Nanobody substitutions against Elongin-B

Target, Elongin-B: MDVFLMIRRHKTTIFTDAKESSTVFELKRIVEGILKRPPDEQRLYKDDQLLDDGKTLGECGFTSQTARPQAPATVGLAFRAEDTFEALCIEPFSSPPELPDVMKPQDSGSSANEQAVQ

Starting nanobody, numbered sequentially along the chain: QVQLQESGGGLVQAGGSLRLSCAASGSGFSILQDGWYRQAPGKEREFVATINSDGRTNYADSVKGRFTISRDNAKNTVYLQMNSLKPEDTAVYYCAVAARSRILRSILIFYWGQGTQVTVSS

The predicted pose of the binder on its target:
């Protein structure tokens, strides 16, 4: 089962999908590929709860019913600064992240009868 | 990772003009859309303008005909030309970028900068 996630830190949001059976550590590897910080310098959160590397996303409460393409679930991200981790901080934003039009599910060339064309 | 550097803000009298710049740097990403957003004191952040990688633009109604978004692909820089400025245009202006990873192509990133202050005096 796929889960759709927003991994958020400060002014950055990463949109990704993952398997419900994927581990928190595997999600940290994705963050490493994008933001170039190794897993041991990362902390991932659901709300205020620090997530354990060995747990699956499903065990952390991310399910295909609650982490949907149209309403992705938020994963908080904090990095290690020097010898300690920063506090979790996601910049408040009343409008963003608004998906750019090019990322929205509707293709500009699609007809109303072909919603799966992508 | 993507890094944004905003510039061009300042103090200007009503009726004046400013040009904001936002230089994007970073490797491993294809830019899909650049945008400008603003936040006035005591108000929510609002959309101002976007430009897609194909050159298509979109503007908030409050700035149409006065503001122009453009991009210099050689410099990887987006601009917001602001003409006929009004006191209600006073805000912090934020540059924002939507991009796709070239390596992990299913992954999208949205990032916005620190902002630049624009103050329009009457």

All structures and binding effects here are computed rather than measured, and they may be mistaken.

Trial 1 makes I107L and F110Y in the binder's CDR3 loop. I107 rests against target T16 and I34, and F110 shares a backbone hydrogen bond with target strand residue T13. In silico, the variant's affinity declines sharply relative to the starting design, which remains the baseline. No reliable bound arrangement emerges, so the effect of rebranching one side chain cannot be separated from that of adding a hydroxyl to the other.

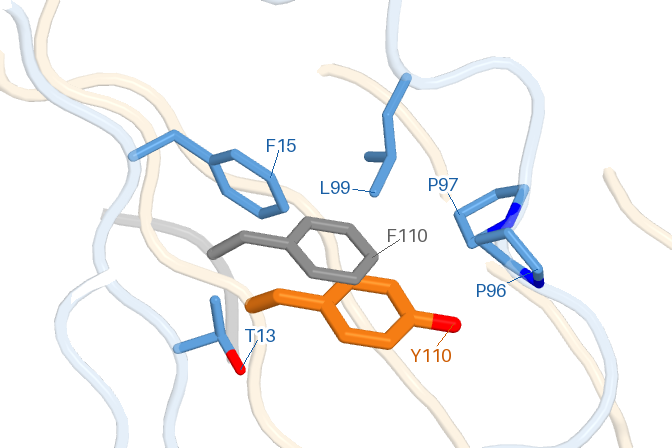
F110Y near target T13, F15 and P97, with the old side chain gray, the new one orange and target residues blue. The close-ups each come from a single predicted structure, whose polar contacts are dashed; the text counts only contacts that most of the models share.

Trial 2 makes S101A and I109K, also in CDR3. S101 grazes target helix residue I34, and I109 lies against target T12. The binder with this pair is a far weaker predicted hit than the baseline and is dropped. Its placement on the target is uncertain. One possibility is that lysine brings an unpaired charge into a mostly nonpolar spot.

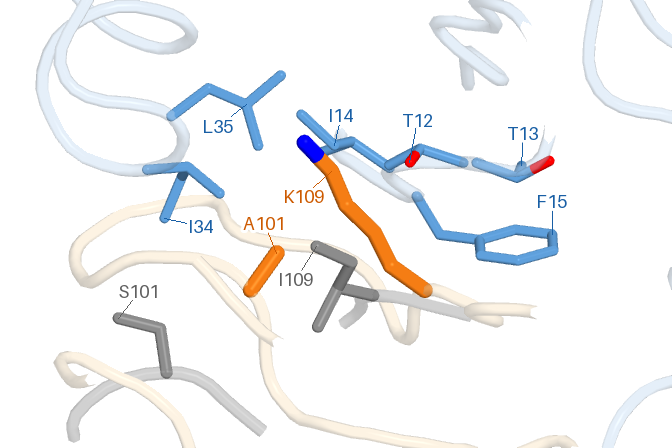
I109K and S101A laid onto the earlier design's pose, near target T12, I14 and I34.

Trial 3 combines G28E in CDR1 with A98L in CDR3. G28 has no lasting target contact, while A98 sits against target P100 and M103. This pair versus the baseline: predicted stronger, and carried forward. E28 forms a salt bridge with target K36, L98 only brushes target F15, and binder Q114 gains a hydrogen bond to target K11. The new charge pair is a plausible contributor, though neither substitution is tested alone.

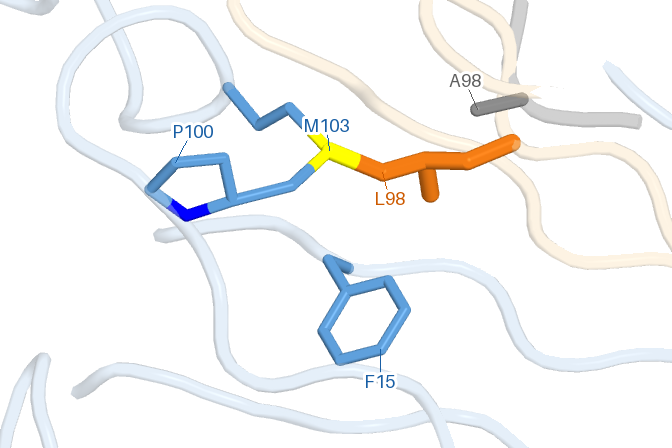
A98L beside target F15, P100 and M103.

Trial 4 makes S101Y and I109V, replacing the serine that skims target I34 and the isoleucine on target T12. The predicted consequence is weakened binding, so the baseline stands. Y101 packs against target I34 and V109 against target I14, but the binder shifts, taking its F29 off target I34 and its I107 off target T16. The rearrangement may cost more than the new packing returns.

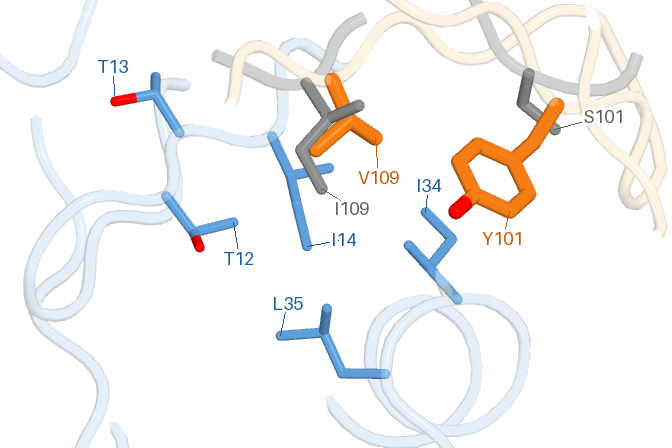
I109V and S101Y among target T12, I14 and I34.

Trial 5 makes R102L and F110S in CDR3. R102 has no steady partner, while F110 bonds to the target T13 backbone and, in this baseline, lies against target F93 and P97. Predicted binding stays about put, and the pair is not kept. L102 remains free, and S110 retains the backbone bond, which needs no ring. Binder I109 moves from target T12 to I34, and binder F29 and Q114 lose their contacts. The contacts do not explain why these losses cost so little.

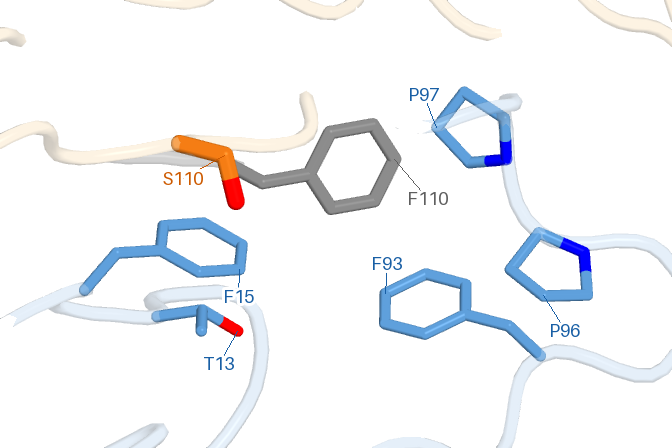
F110S beside target T13, F93 and P97.

Trial 6 makes L98W and R100N in CDR3, where L98 lightly touches target F15 and R100 just reaches target V102. Judged against the baseline, the pair confers greatly diminished binding in the model and is discarded. W98 spreads over target F15, P96, L99 and P100, while N100 finds no stable contact. The pose moves, and binder I109 trades target T12 for I14 and I34. Tryptophan may be too bulky to fit without displacing the loop, despite its broad contact.

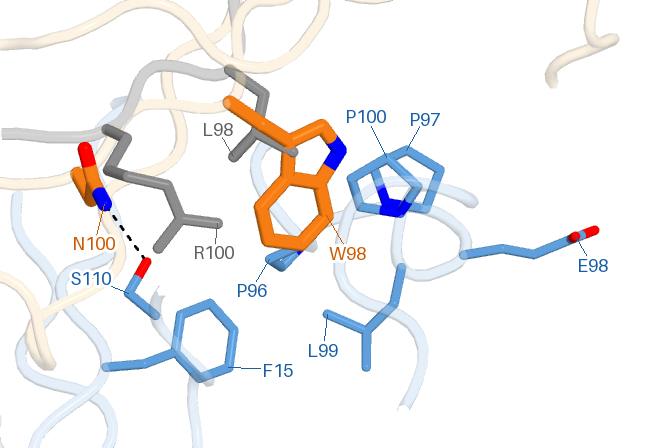
L98W and R100N near target F15, P96, L99 and P100.

Trial 7 makes L98F and I109V, starting from light contact with target F15 and packing against target T12, respectively. In silico, affinity improves over the baseline, and both substitutions are adopted. F98 meets target F15, P100 and V117, and V109 settles against target I14. A phenyl ring plausibly suits this aromatic and proline surface without tryptophan's bulk, but the valine could also account for the gain.

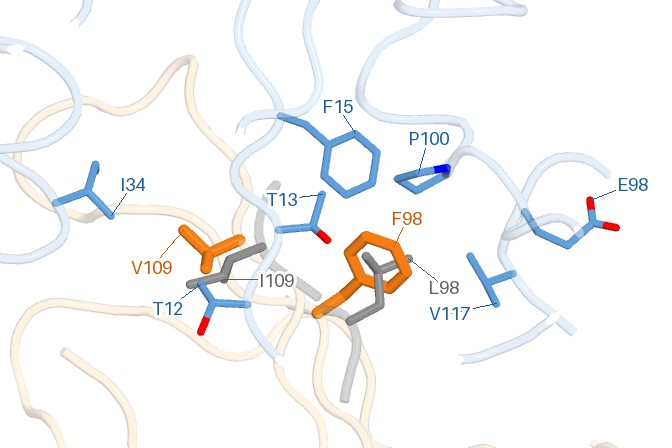
I109V and L98F with target T12, F15, P100 and V117.

Trial 8 makes S101Y and F110S. S101 still grazes target I34, and F110 bonds to the target T13 backbone while leaning on target F93. The binder with this pair is a much weaker computed hit, leaving the baseline unchanged. Y101 presses on target I34 and S110 keeps the backbone bond, but the pose shifts. Binder F29 leaves target I34, and framework residues Y37 and A96 leave target F93. Since F110S is tolerated in trial 5, losing the ring may matter more when another substitution also pushes on the loop.

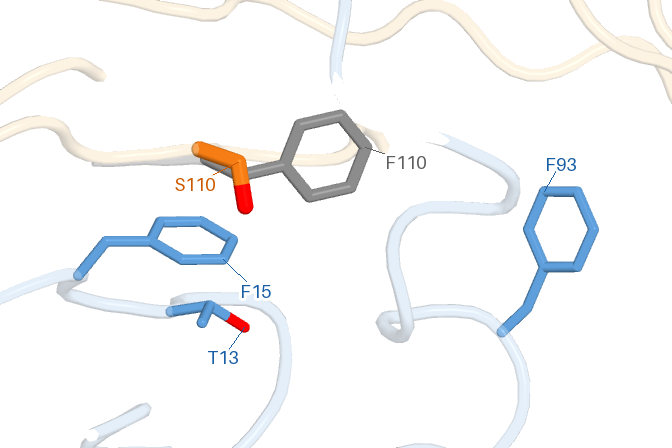
F110S next to target T13, F15 and F93.

Trial 9 makes R100M and L108I in CDR3. R100 now has no steady contact, while L108 pairs its backbone with target F15 and packs against target F15 and M103. Versus the baseline, the variant is predicted to be roughly equivalent and is not adopted. I108 keeps the leucine's contacts, suggesting that either aliphatic shape fits, and M100 brushes target V102. Binder Y37 and F47 gain packing with target P96 and P97, and binder R56 forms a salt bridge with target D101, all without evident net benefit.

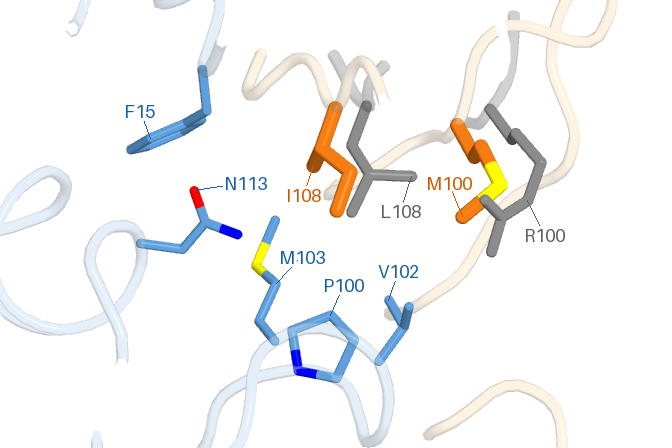
L108I and R100M near target F15, V102 and M103.

Trial 10 makes S101Y and I103P in CDR3, where S101 and I103 make only glancing contact with target I34 and K36, respectively. The modelled consequence is strengthened binding, and this becomes the baseline. In a shifted pose, Y101 packs against target I34 and hydrogen bonds to the backbone of target G33. P103 has no steady contact, and binder L104 lets go of target I34. Because S101Y also appears in two weaker variants, proline's restricted backbone may be shaping the loop so that the tyrosine fits against the helix.

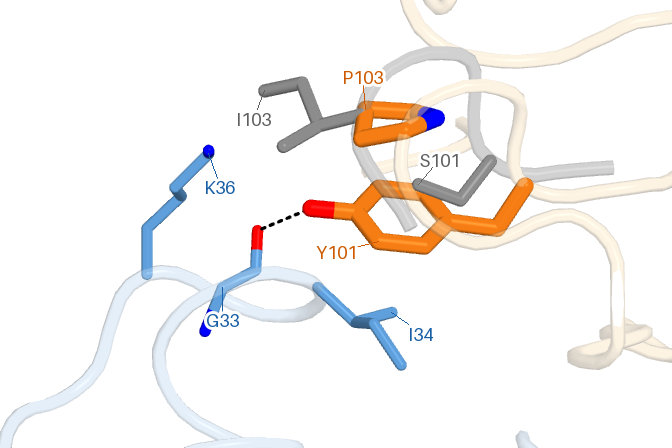
S101Y and I103P beside target G33, I34 and K36.

Trial 11 makes Y101E and V109N. Y101 holds target G33 and I34, while V109 now lightly touches target T12, T13, I14 and I34. Predicted binding goes down steeply, and the pair is rejected. The model finds no dependable placement for this variant. Both substitutions put strongly polar groups by target I34, where they would probably shed water without finding good partners.

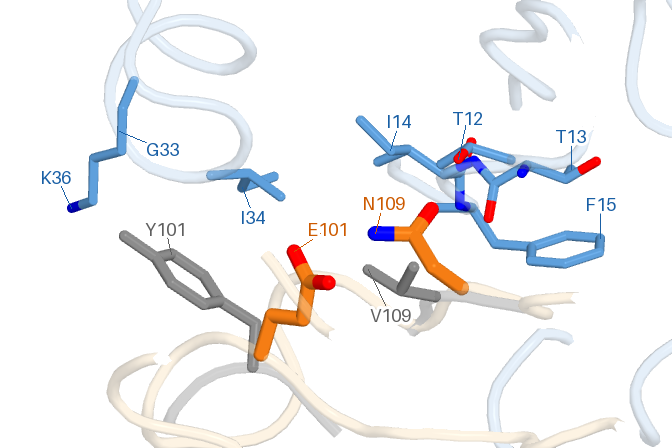
Y101E and V109N laid onto the earlier design's pose, near target T12, I14, G33 and I34.

Trial 12 makes S106T and I107N in CDR3. S106 skims target F15 and D17, and I107 packs against target T16 and I34. Judged against the baseline, the pair confers much poorer predicted binding and is set aside. T106 brushes target F15, and N107 hydrogen bonds to target T16 while staying against I34. The pose shifts, with binder V109 reaching target I14 and binder F29 leaving target I34. A hydrogen bond may be poor compensation for hydrophobic bulk between the target's strand and helix.

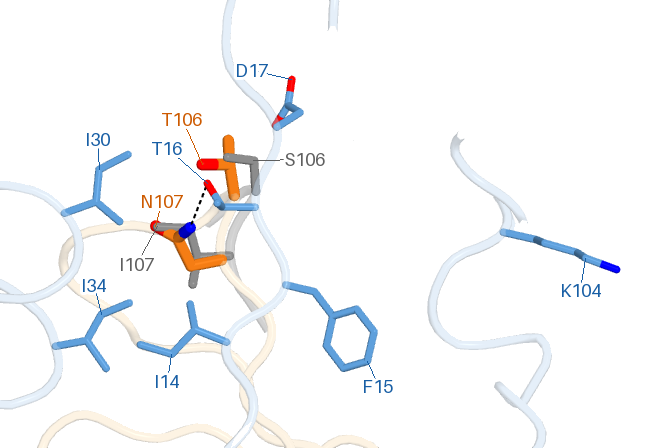
I107N and S106T among target F15, T16, D17 and I34.

Trial 13 makes S106L and F110Y. S106 lies at the edge of target F15 and D17, and F110 engages the target T13 backbone and target F93. In silico, affinity falls far below the baseline, which is retained. L106 only grazes target F15 and T16. Y110 keeps the backbone bond but moves to target P97, and in the altered pose binder I107 loses target T16 and binder Y111 loses target K11. The added hydroxyl may be hard to accommodate where the phenyl ring sits.

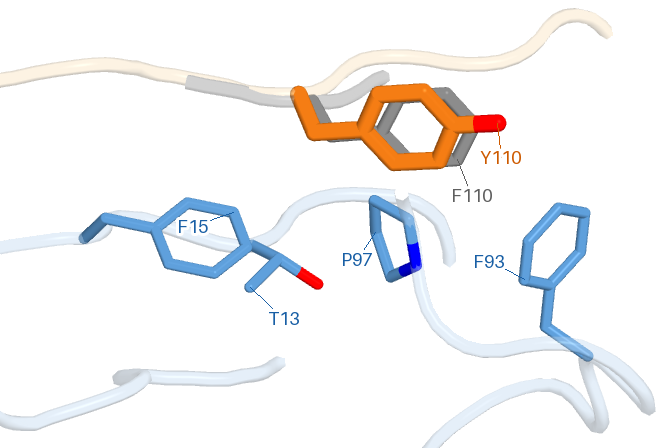
F110Y with target T13, F15, F93 and P97.

Trial 14 makes L108F and V109Q. L108 lies on target F15 and M103, and V109 sits loosely among target T12, T13, I14 and I34. The binder with this pair is a weaker predicted hit than the baseline and is not kept. F108 preserves the backbone bond to target F15 but packs only against M103, and Q109 hydrogen bonds to target T12. As the pose shifts, target I34 gains a backbone bond to binder Q1 and loses binder F29. The new polar bonds apparently do not repay the disturbed packing.

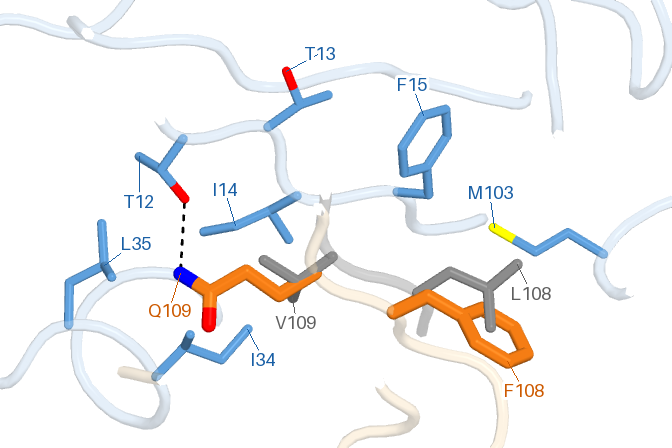
L108F and V109Q near target T12, F15, I34 and M103.

Trial 15 makes R100W and F110Y. R100 has no regular partner, whereas F110 contacts target T13 and F93. This pair versus the baseline: predicted far weaker, and dropped. W100 finds no steady contact either. Y110 keeps its backbone bond but lies along target S94, S95 and P96. In the shifted pose, binder W112 gains hydrogen bonds to the backbone of target F93 and S94 but loses E91, and binder Y111 leaves target K11. Every variant with F110Y so far fares much worse, which casts suspicion on the hydroxyl without isolating it.

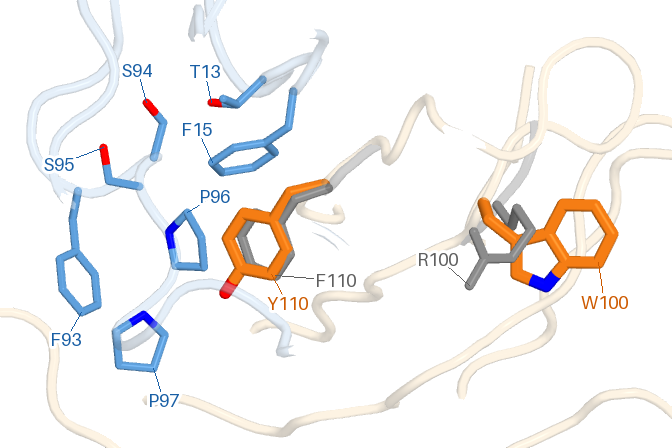
F110Y and R100W with target T13, F93, S94, S95 and P96.

Trial 16 makes E28D and L32D in CDR1. E28 pairs with target K36, and L32 has no steady contact in this baseline. The computed consequence is roughly preserved binding, and the baseline stays. D28 maintains the salt bridge, suggesting that charge matters more than length here, and D32 just reaches target V102. The pose shifts, and new packing of binder V109 on target I14 may offset that lost by binder L108 on target F15 and binder Y111 on target K11.

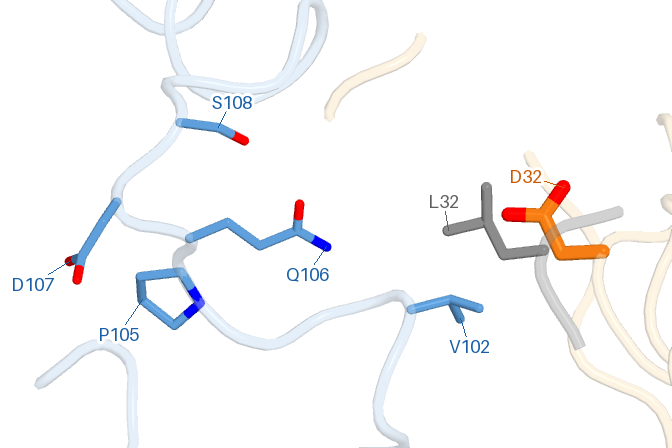
L32D near target V102, P105 and D107.

Trial 17 makes I107L and L108Y. I107 rests on target T16 and I34, and L108 on target F15 and M103. Modelled binding goes down by a wide margin, so neither substitution is carried forward. The pose shifts, with L107 keeping the earlier contacts and adding target I30. Y108 retains the backbone bond to target F15 but loses the side-chain packing. A poor fit for the larger, more polar ring is a likely cause, although I107L may share the blame.

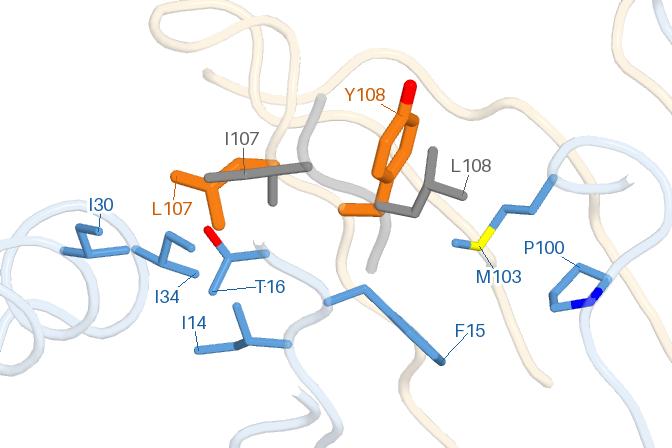
L108Y and I107L among target F15, T16, I30, I34 and M103.

Trial 18 makes Y101T and L108W, replacing the tyrosine on target G33 and I34 and the leucine on target F15 and M103. Judged against the baseline, the pair is expected to confer greatly diminished binding and is rejected. T101 loses the hydrogen bond and scarcely reaches target I34. W108 keeps the leucine's contacts in a shifted pose, and binder R105 gains a bond to the target D17 backbone. A looser hold on the helix, crowding by tryptophan, or both could be responsible.

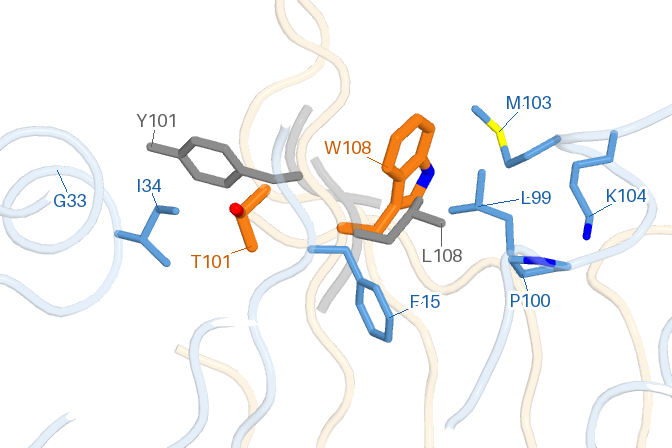
L108W and Y101T beside target F15, G33, I34 and M103.

Trial 19 makes L32Q and F98L. L32 lacks a steady partner, and F98 lies against target F15 and P100. In silico, affinity is about on par with the baseline, which is kept. The pose shifts so that Q32 brushes target V102, L98 packs against that same valine, and binder V109 meets target I14. This alternative packing may make up for the lost ring, so position 98 does not appear to require an aromatic residue.

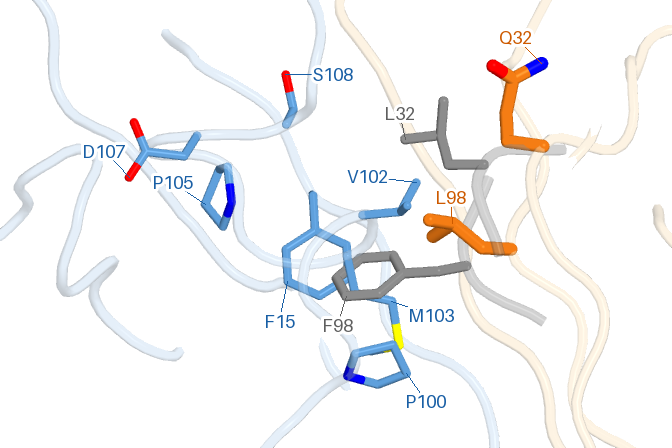
F98L and L32Q near target F15, P100 and V102.

The best design overall comes from trial 10 and carries G28E, A98F, S101Y, I103P and I109V. It is predicted to bind far better than the start, with a confidently modelled interface.

Final nanobody: QVQLQESGGGLVQAGGSLRLSCAASGSEFSILQDGWYRQAPGKEREFVATINSDGRTNYADSVKGRFTISRDNAKNTVYLQMNSLKPEDTAVYYCAVFARYRPLRSILVFYWGQGTQVTVSS

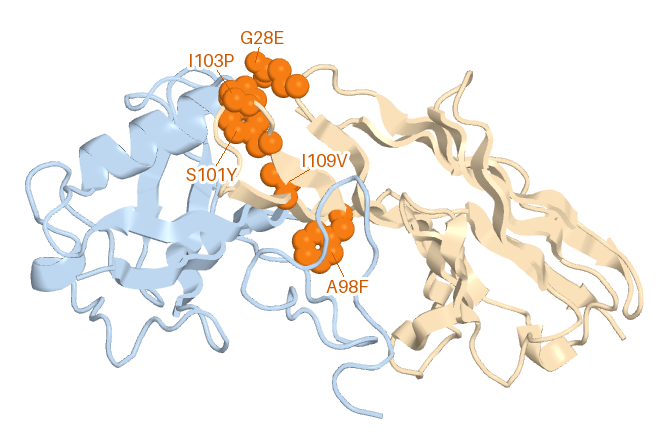
The whole final complex, with the target pale blue, the binder pale orange and side chains that differ from the start as orange spheres.

The predictions favor a binder that runs along Elongin-B's strand, with backbone hydrogen bonds from binder L108, F110 and W112 to target F15, T13 and K11. Side-chain packing surrounds this pairing. Binder F29, Y101 and I107 gather on target I34, binder Y111 covers target K11 and T12, and binder Y37, R45, F110 and W112 meet target F93.

The favored side chains are isoleucine at binder position 107, leucine or isoleucine at 108, a compact nonpolar residue such as valine at 109, and phenylalanine at 110, where serine is tolerated in only one pairing. Position 98 suits phenylalanine or leucine, and position 28 an acidic residue facing target K36. Tyrosine at 101 is favored when accompanied by proline at 103.

The predictions disfavor polar or charged residues at 107 and 109, aromatic rings at 108, tyrosine at 110 and tryptophan at 98, although each of these is inferred from paired substitutions. Added contacts often bring no predicted gain when they come at the expense of the packing already in place.